# Designing a minibinder against PatD

The target is the heterocyst frequency control protein PatD from Nostocales.

Target sequence: MSLSSDKYQALVNLLEQLRTDVSNLQVSTPELKERVATLQEFFGQEIVPLAEAANSREQSYQTEMSKQLRLLALDVMFLQGARQTATTQTRLKTISDRLSTLIQYCQAVLQQGTQ

Starting binder sequence: MSLIERIAERFWRLVRLVRVDLTPSEVAQRFEDFYRGTLESRGEPVTLSKEEIQRAAVERQRALQ

Modelled complex:
């Protein structure tokens, strides 16, 4: 059990909690913006430093995760208030799908560490 | 400045704010979604073709550079 694995698991836990809250419509737009900022901060402070010891596969996942986190921030900026529209539902689905993609990337890194 | 130009300007301000690099395909798709959602929130019909909408994002990017 490595410190690297602990960091990726912690990120997975944050991502899964947010995805659940988004899917249950239990997060306001201001809260969602704040939690995405927290995800970005955790990634920069806890995940990025691991790259020095990481193989090229993990470094590639980190590069993709960095872009996905920025796209997630953009998704949330596009989210408009409490309007009840097909557009709002589509944007929430996009956010949920992006969180799932981030989780899959983390889990792929975690799986390579158990081999 | 036309409505679509104002919407394109706002789109690029948000992209710049989150500091993400978008491929041309991502720009086209995301701006079209942003534009259609903006008009929906205003209660206005979309009268421009997909191609016209997607071109406006590129033209505004050039003007801002």
């Amino acid at each position: 059990m490595s410190l690297s694995s602990d960091k990726y698991q912690a990120l997975v836990n944050l991502l899964e909690q947010l995805r659940t809250d988004v899917s249950n419509l239990q997060v306001s737009t201001p809260e969602l913006k704040e939690r995405v900022a927290t995800l970005q901060e955790f990634f920069g402070q806890e995940i990025v430093p691991l790259a020095e010891a990481a193989n090229s596969r993990e470094q590639s996942y980190q590069t993709e995760m960095s872009k996905q986190l920025r796209l997630l921030a953009l998704d949330v900026m596009f989210l408009q208030g409490a309007r009840q529209t097909a557009t709002t539902q589509t944007r929430l689905k996009t956010i949920s799908d992006r969180l799932s993609t981030l989780i899959q990337y983390c889990q792929a890194v975690l799986q390579q560490g158990t081999q | 400045m036309s409505l679509i130009e104002r919407i394109a300007e706002r789109f690029w301000r948000l992209v710049r704010l989150v500091r993400v690099d978008l491929t041309p395909s991502e720009v086209a798709q995301r701006f079209e979604d942003f534009y259609r959602g903006t008009l929906e929130s205003r209660g206005e019909p979309v009268t421009l073709s997909k191609e016209e909408i997607q071109r406006a994002a590129v033209e505004r990017q050039r003007a801002l550079q």

All structures and binding outcomes here are computed, not measured.

## Variant 1

Problem: Binder V18, in the first helix, rests against target A73 and L74, while binder S41, in the second, meets target R83. Does V18A+S41A make the binder stickier?

Solution: Yes, it is predicted to be stickier, and this variant becomes the parent. A18 keeps target L74, A41 keeps target R83, and binder V20 gains target K67. A smaller side chain at 18 may seat the neighbouring loop better, though neither mutation is tested alone.

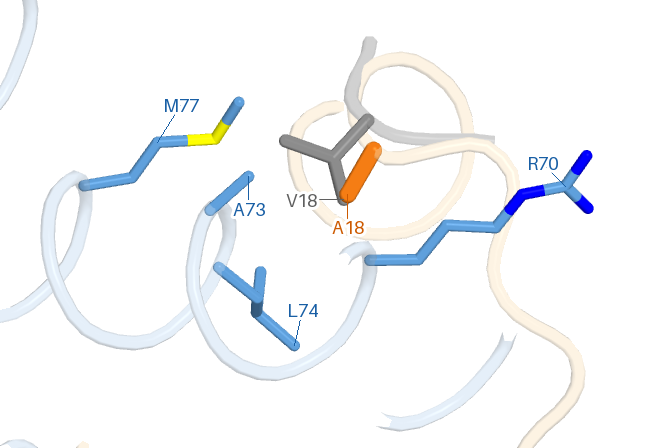
V18A beside target R70, A73, L74 and M77, with the old side chain gray, the new one orange and target residues blue. Each close-up shows one of several predicted models, with close polar atoms joined by dashes; some don't hold up in repeat predictions, and the text doesn't count them.

## Variant 2

Problem: Binder A18 touches target L74, and binder D33 forms a salt bridge and a backbone hydrogen bond with target R91. How does A18V+D33Q alter recognition?

Solution: Predicted recognition worsens sharply, and no reliable pose emerges. Glutamine lacks the charge for a salt bridge, which may contribute.

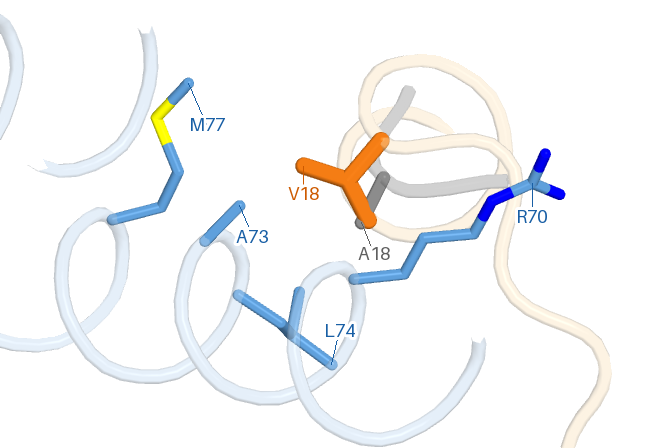
A18V near target A73, L74 and M77.

## Variant 3

Problem: Binder A18 sits on target L74, while G37, in the binder's second helix, only grazes target G81 and R91. Would A18V+G37I help or hurt?

Solution: It is predicted to hurt. V18 adds target M77 and I37 reaches target F78, G81, T87 and R91, but binder R30 leaves target L74. Added contacts need not mean a better fit.

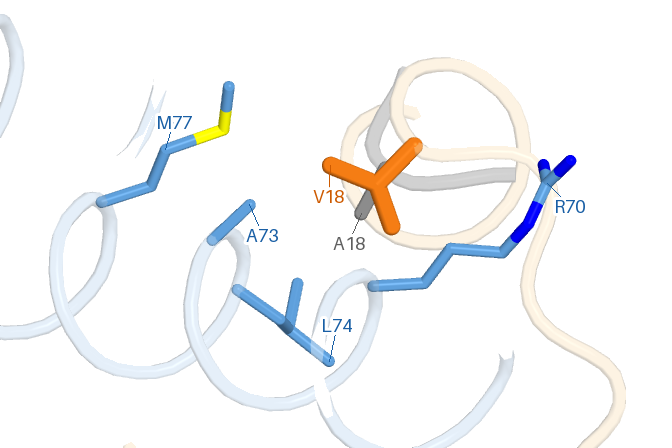
A18V with target L74 and M77.

## Variant 4

Problem: Binder Q29 has no lasting partner, whereas binder D33 pairs with target R91. With Q29K+D33Q, is binding tightened or loosened?

Solution: Much loosened, by the look of the prediction. K29 finds no partner either, and Q33 keeps the backbone hydrogen bond without the salt bridge. Binder L22 gains target L74, but V20 and D21 lose target K67, and A41 loses target R83. Removing an acid and adding a base probably suits this arginine-rich surface poorly.

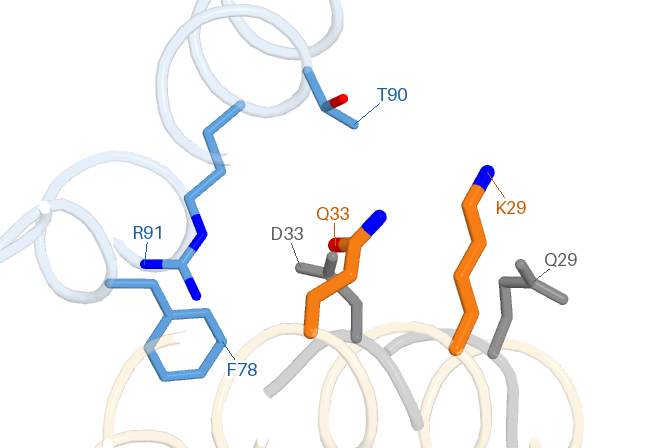
Q29K+D33Q near target F78, T90 and R91.

## Variant 5

Problem: Binder D33 bridges to target R91, which binder G37 just brushes. Compared with the parent, does D33Q+G37I improve binding?

Solution: No, predicted binding declines steeply. Q33 still hydrogen-bonds to target R91, and I37 meets target A82 and T87. However, the binder's loop releases target K67, and its R30 leaves target L74. The missing salt bridge is again a suspect.

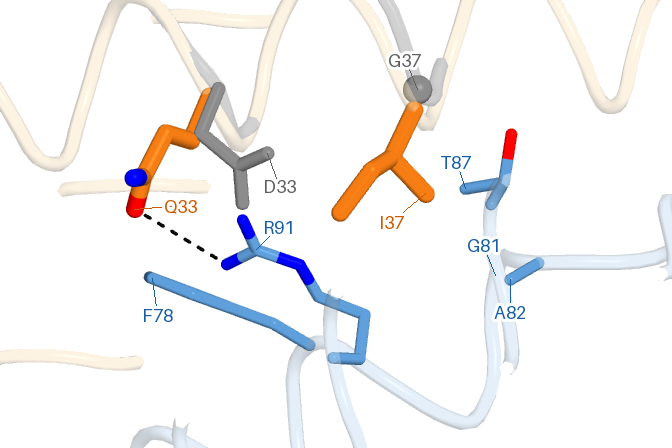
D33Q+G37I with target A82, T87 and R91.

## Variant 6

Problem: Binder A18 contacts target L74, and R19, in the binder's loop, makes a backbone hydrogen bond to target R70. Does A18V+R19G make the binder stickier?

Solution: No, it is predicted to be far less sticky. G19 keeps that bond and V18 touches target R70, A73, L74 and M77, but binder L14 loses target M77 and the loop loses target K67. Valine may wedge the helices apart, while glycine may slacken the loop.

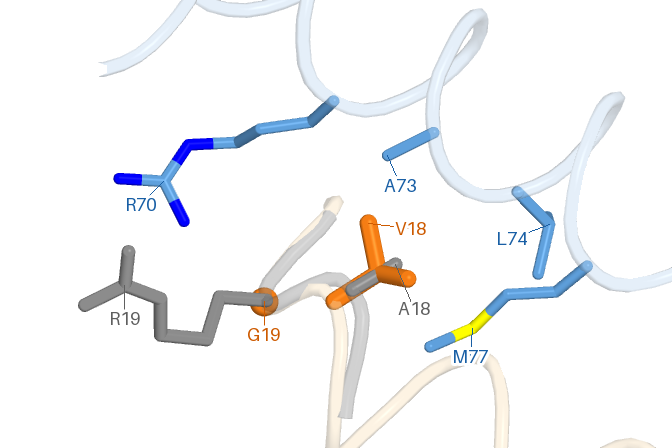
A18V+R19G beside target R70, A73, L74 and M77.

## Variant 7

Problem: Binder L14, in the first helix, lies against target M77 and F78, and binder E40, in the second, hydrogen-bonds to target T87. How does L14I+E40S alter recognition?

Solution: Computed recognition worsens greatly, with no dependable pose. Isoleucine branches closer to the backbone and may fit poorly, while serine may fall short of target T87.

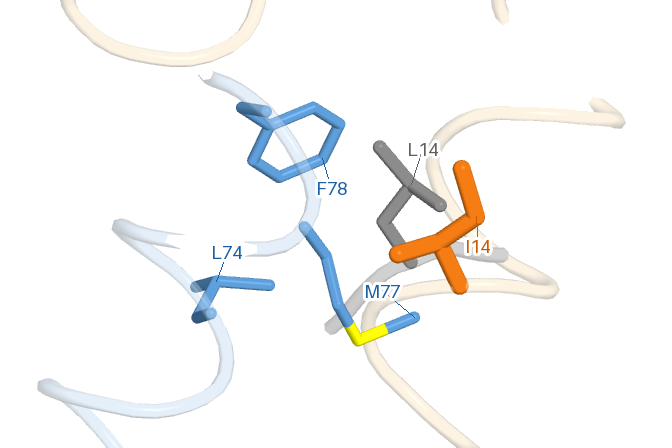
L14I near target L74, M77 and F78.

## Variant 8

Problem: Binder V15 touches target L74, and V20, in the binder's loop, nestles among target K67, R70 and L71. Would V15M+V20E help or hurt?

Solution: It is expected to hurt badly, and the binder's placement is uncertain. Despite the positive charges nearby, position 20 may need a nonpolar side chain against target L71. The longer M15 could also be responsible.

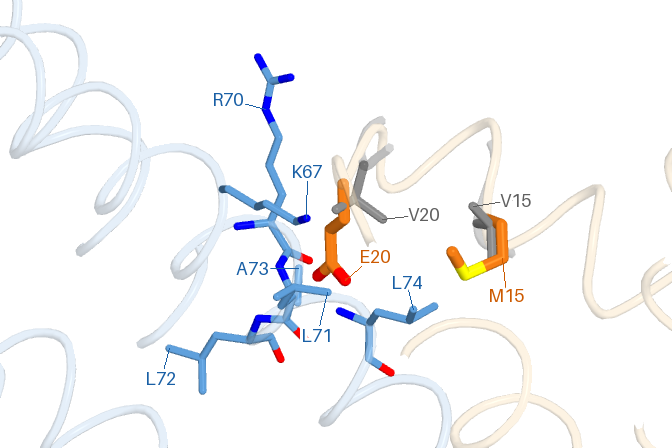
V15M+V20E laid onto the parent's pose, near target K67, R70, L71 and L74.

## Variant 9

Problem: Binder D33 pairs with target R91, and binder E40 with target T87. With D33F+E40D, is binding tightened or loosened?

Solution: Considerably loosened, according to the prediction. F33 lies against target T90 and R91, while D40 keeps target T87 and adds Q84. The salt bridge and the loop's hold on target K67 disappear, and the new contacts apparently cannot compensate.

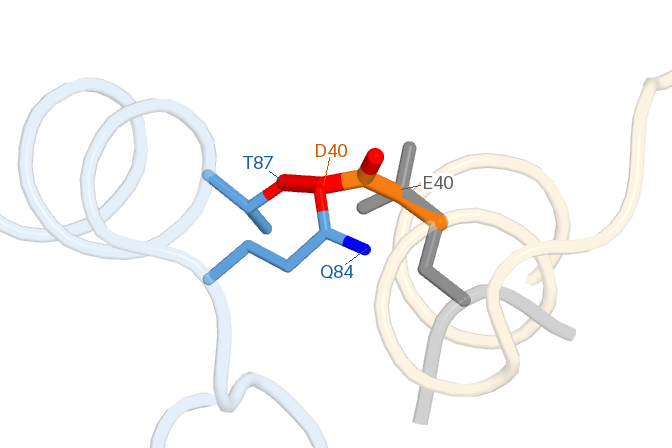
E40D with target Q84 and T87.

## Variant 10

Problem: Binder V15 rests on target L74, and binder E40 hydrogen-bonds to target T87. Does V15I+E40H improve on the parent?

Solution: No, predicted binding falls a long way. Without a trustworthy pose, contacts cannot tell us whether the extra bulk at 15 or the lost acid at 40 matters more.

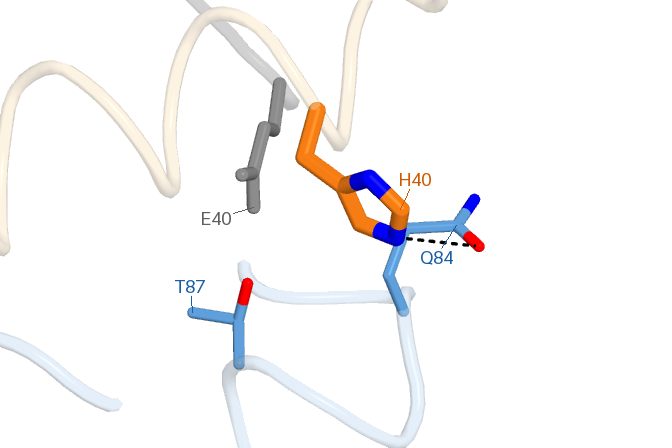
E40H near target Q84 and T87.

## Variant 11

Problem: Binder V20 meets target K67, R70 and L71, while F34, in the binder's second helix, presses on target F78. Does V20Y+F34L make the binder stickier?

Solution: No, it is modelled as much less sticky, with no convincing pose. Tyrosine may be too large for the loop's niche, and leucine gives up an aromatic pairing.

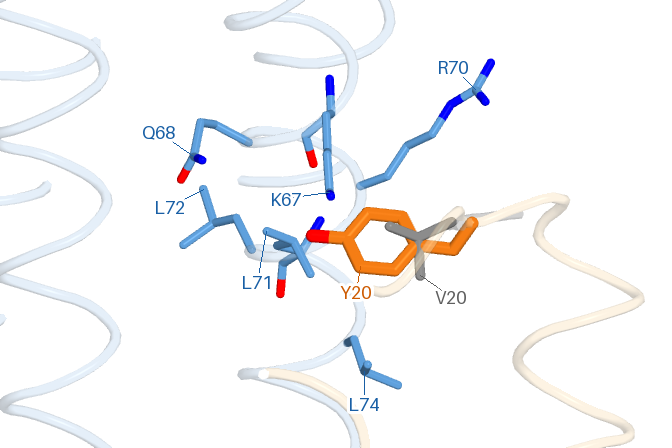
V20Y laid onto the parent's pose, near target K67, R70 and L71.

## Variant 12

Problem: Binder L17 only skims target M77, and binder E40 bonds to target T87. How does L17A+E40H alter recognition?

Solution: Predicted recognition is much worse, and the pose is unresolved. Both H40 variants fare this way, which casts suspicion on histidine, though trimming L17 could also disturb the binder's own packing.

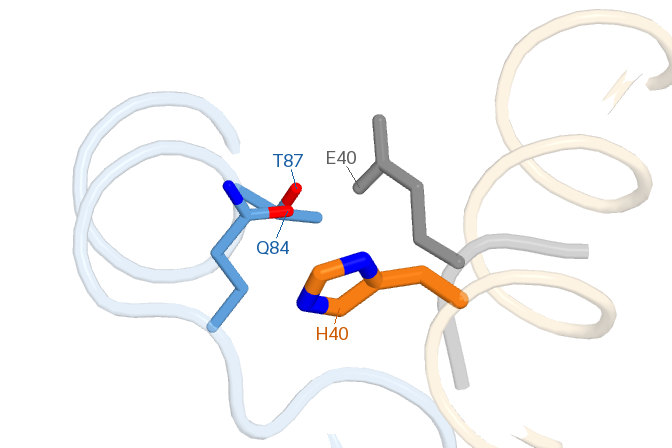
E40H beside target Q84 and T87.

## Variant 13

Problem: Binder R19 has a backbone hydrogen bond to target R70, and binder D33 a salt bridge to target R91. Would R19E+D33Y help or hurt?

Solution: It is predicted to hurt severely, leaving no credible pose. Every replacement of D33 so far accompanies a large decline, suggesting that its charge matters, although a second mutation is always present.

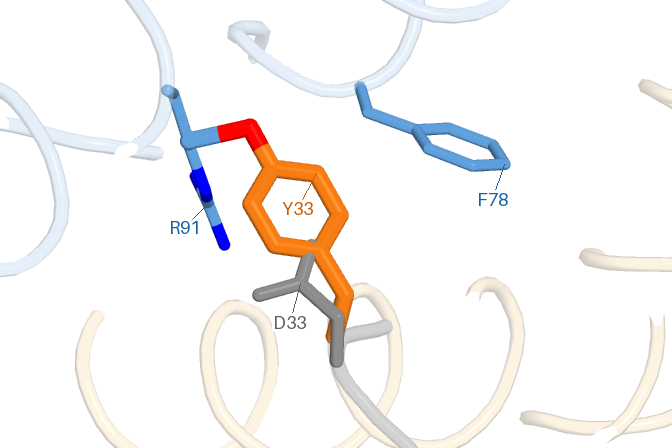
D33Y near target F78 and R91.

## Variant 14

Problem: Binder F34 contacts target F78, and binder A41 contacts target R83. With F34M+A41S, is binding tightened or loosened?

Solution: Greatly loosened, in the model. Both positions keep their partners, yet binder V20, D21 and E26 all lose target K67. Flexible methionine may brace the interface less well than a ring, but the local contacts do not explain this distant loss.

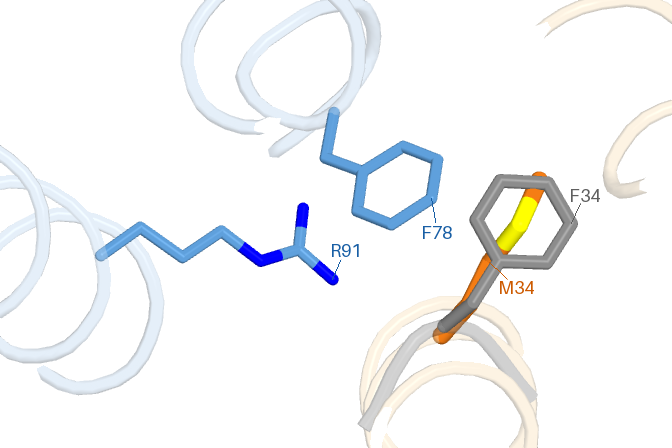
F34M near target F78 and R91.

## Variant 15

Problem: R30, in the binder's second helix, touches target L74 and F78 and forms a salt bridge with target D75, but lies near the like-charged target R98. Binder G37 scarcely reaches target G81 and R91. Does R30L+G37I improve on the parent?

Solution: Yes, predicted binding improves greatly, and this variant becomes the parent. L30 sits on target F78, and I37 on target A82, T87 and T88. Binder D33 now also packs against target R91, and E40 gains target T85, though A41 leaves target R83.

Relieving repulsion from target R98 may outweigh the lost salt bridge. I37 also appears in two poorer variants, so its value may depend on its companions.

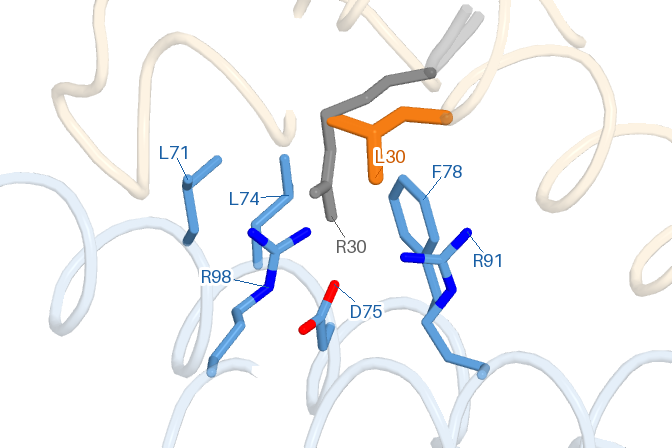
R30L among target L74, D75, F78 and R98.

## Variant 16

Problem: Binder V15 touches target L74, while binder E40 hydrogen-bonds to target T85 and T87. Does V15F+E40Q make the binder stickier?

Solution: No, it is predicted to be far less sticky. F15 keeps target L74, but the pose shifts and Q40 has no stable partner. Binder D21, L30 and D33 lose contacts with target K67, F78 and R91, respectively. The bulky ring may displace the binder, and the neutral amide may anchor it less well.

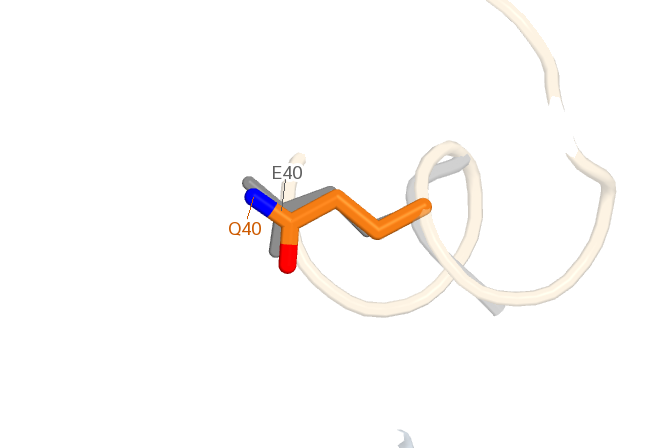
E40Q, with the parent laid onto the new pose and no target residue close enough to be drawn.

## What the target wants

Variant 15 is the best design. It carries V18A+R30L+G37I+S41A and is predicted to bind far better than the start, with a confidently modelled interface.

Final sequence: MSLIERIAERFWRLVRLARVDLTPSEVAQLFEDFYRITLEARGEPVTLSKEEIQRAAVERQRALQ

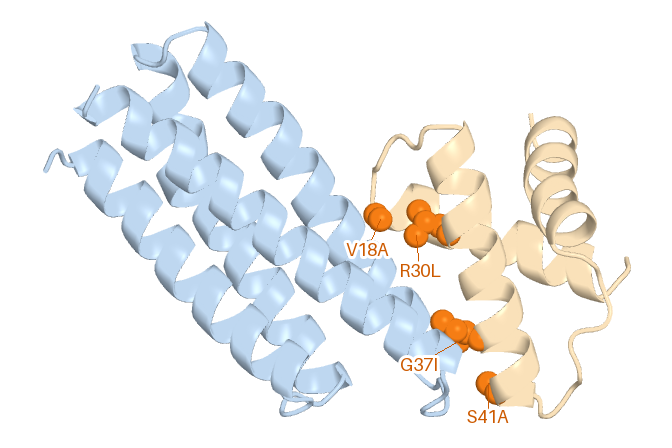
The final complex, with the target pale blue, the binder pale orange and the mutated side chains as orange spheres.

The predictions favor a nonpolar centre over target L74, M77 and F78, supplied by binder F11, L14, V15, a small A18, L30 and an aromatic F34. Alongside L30, they favor I37 against target A82, T87 and T88.

Polar anchors flank this centre. At one end, binder D21 and E26 hold target K67, and a compact V20 fits beside target R70 and L71. At the other, acidic binder D33 pairs with target R91, and E40 reaches target T85 and T87.

The predictions disfavor larger side chains at binder positions 15, 18 and 20, a positive charge at 30, and replacing D33, F34 or E40. Because the mutations all come in pairs, each single-position preference remains an inference.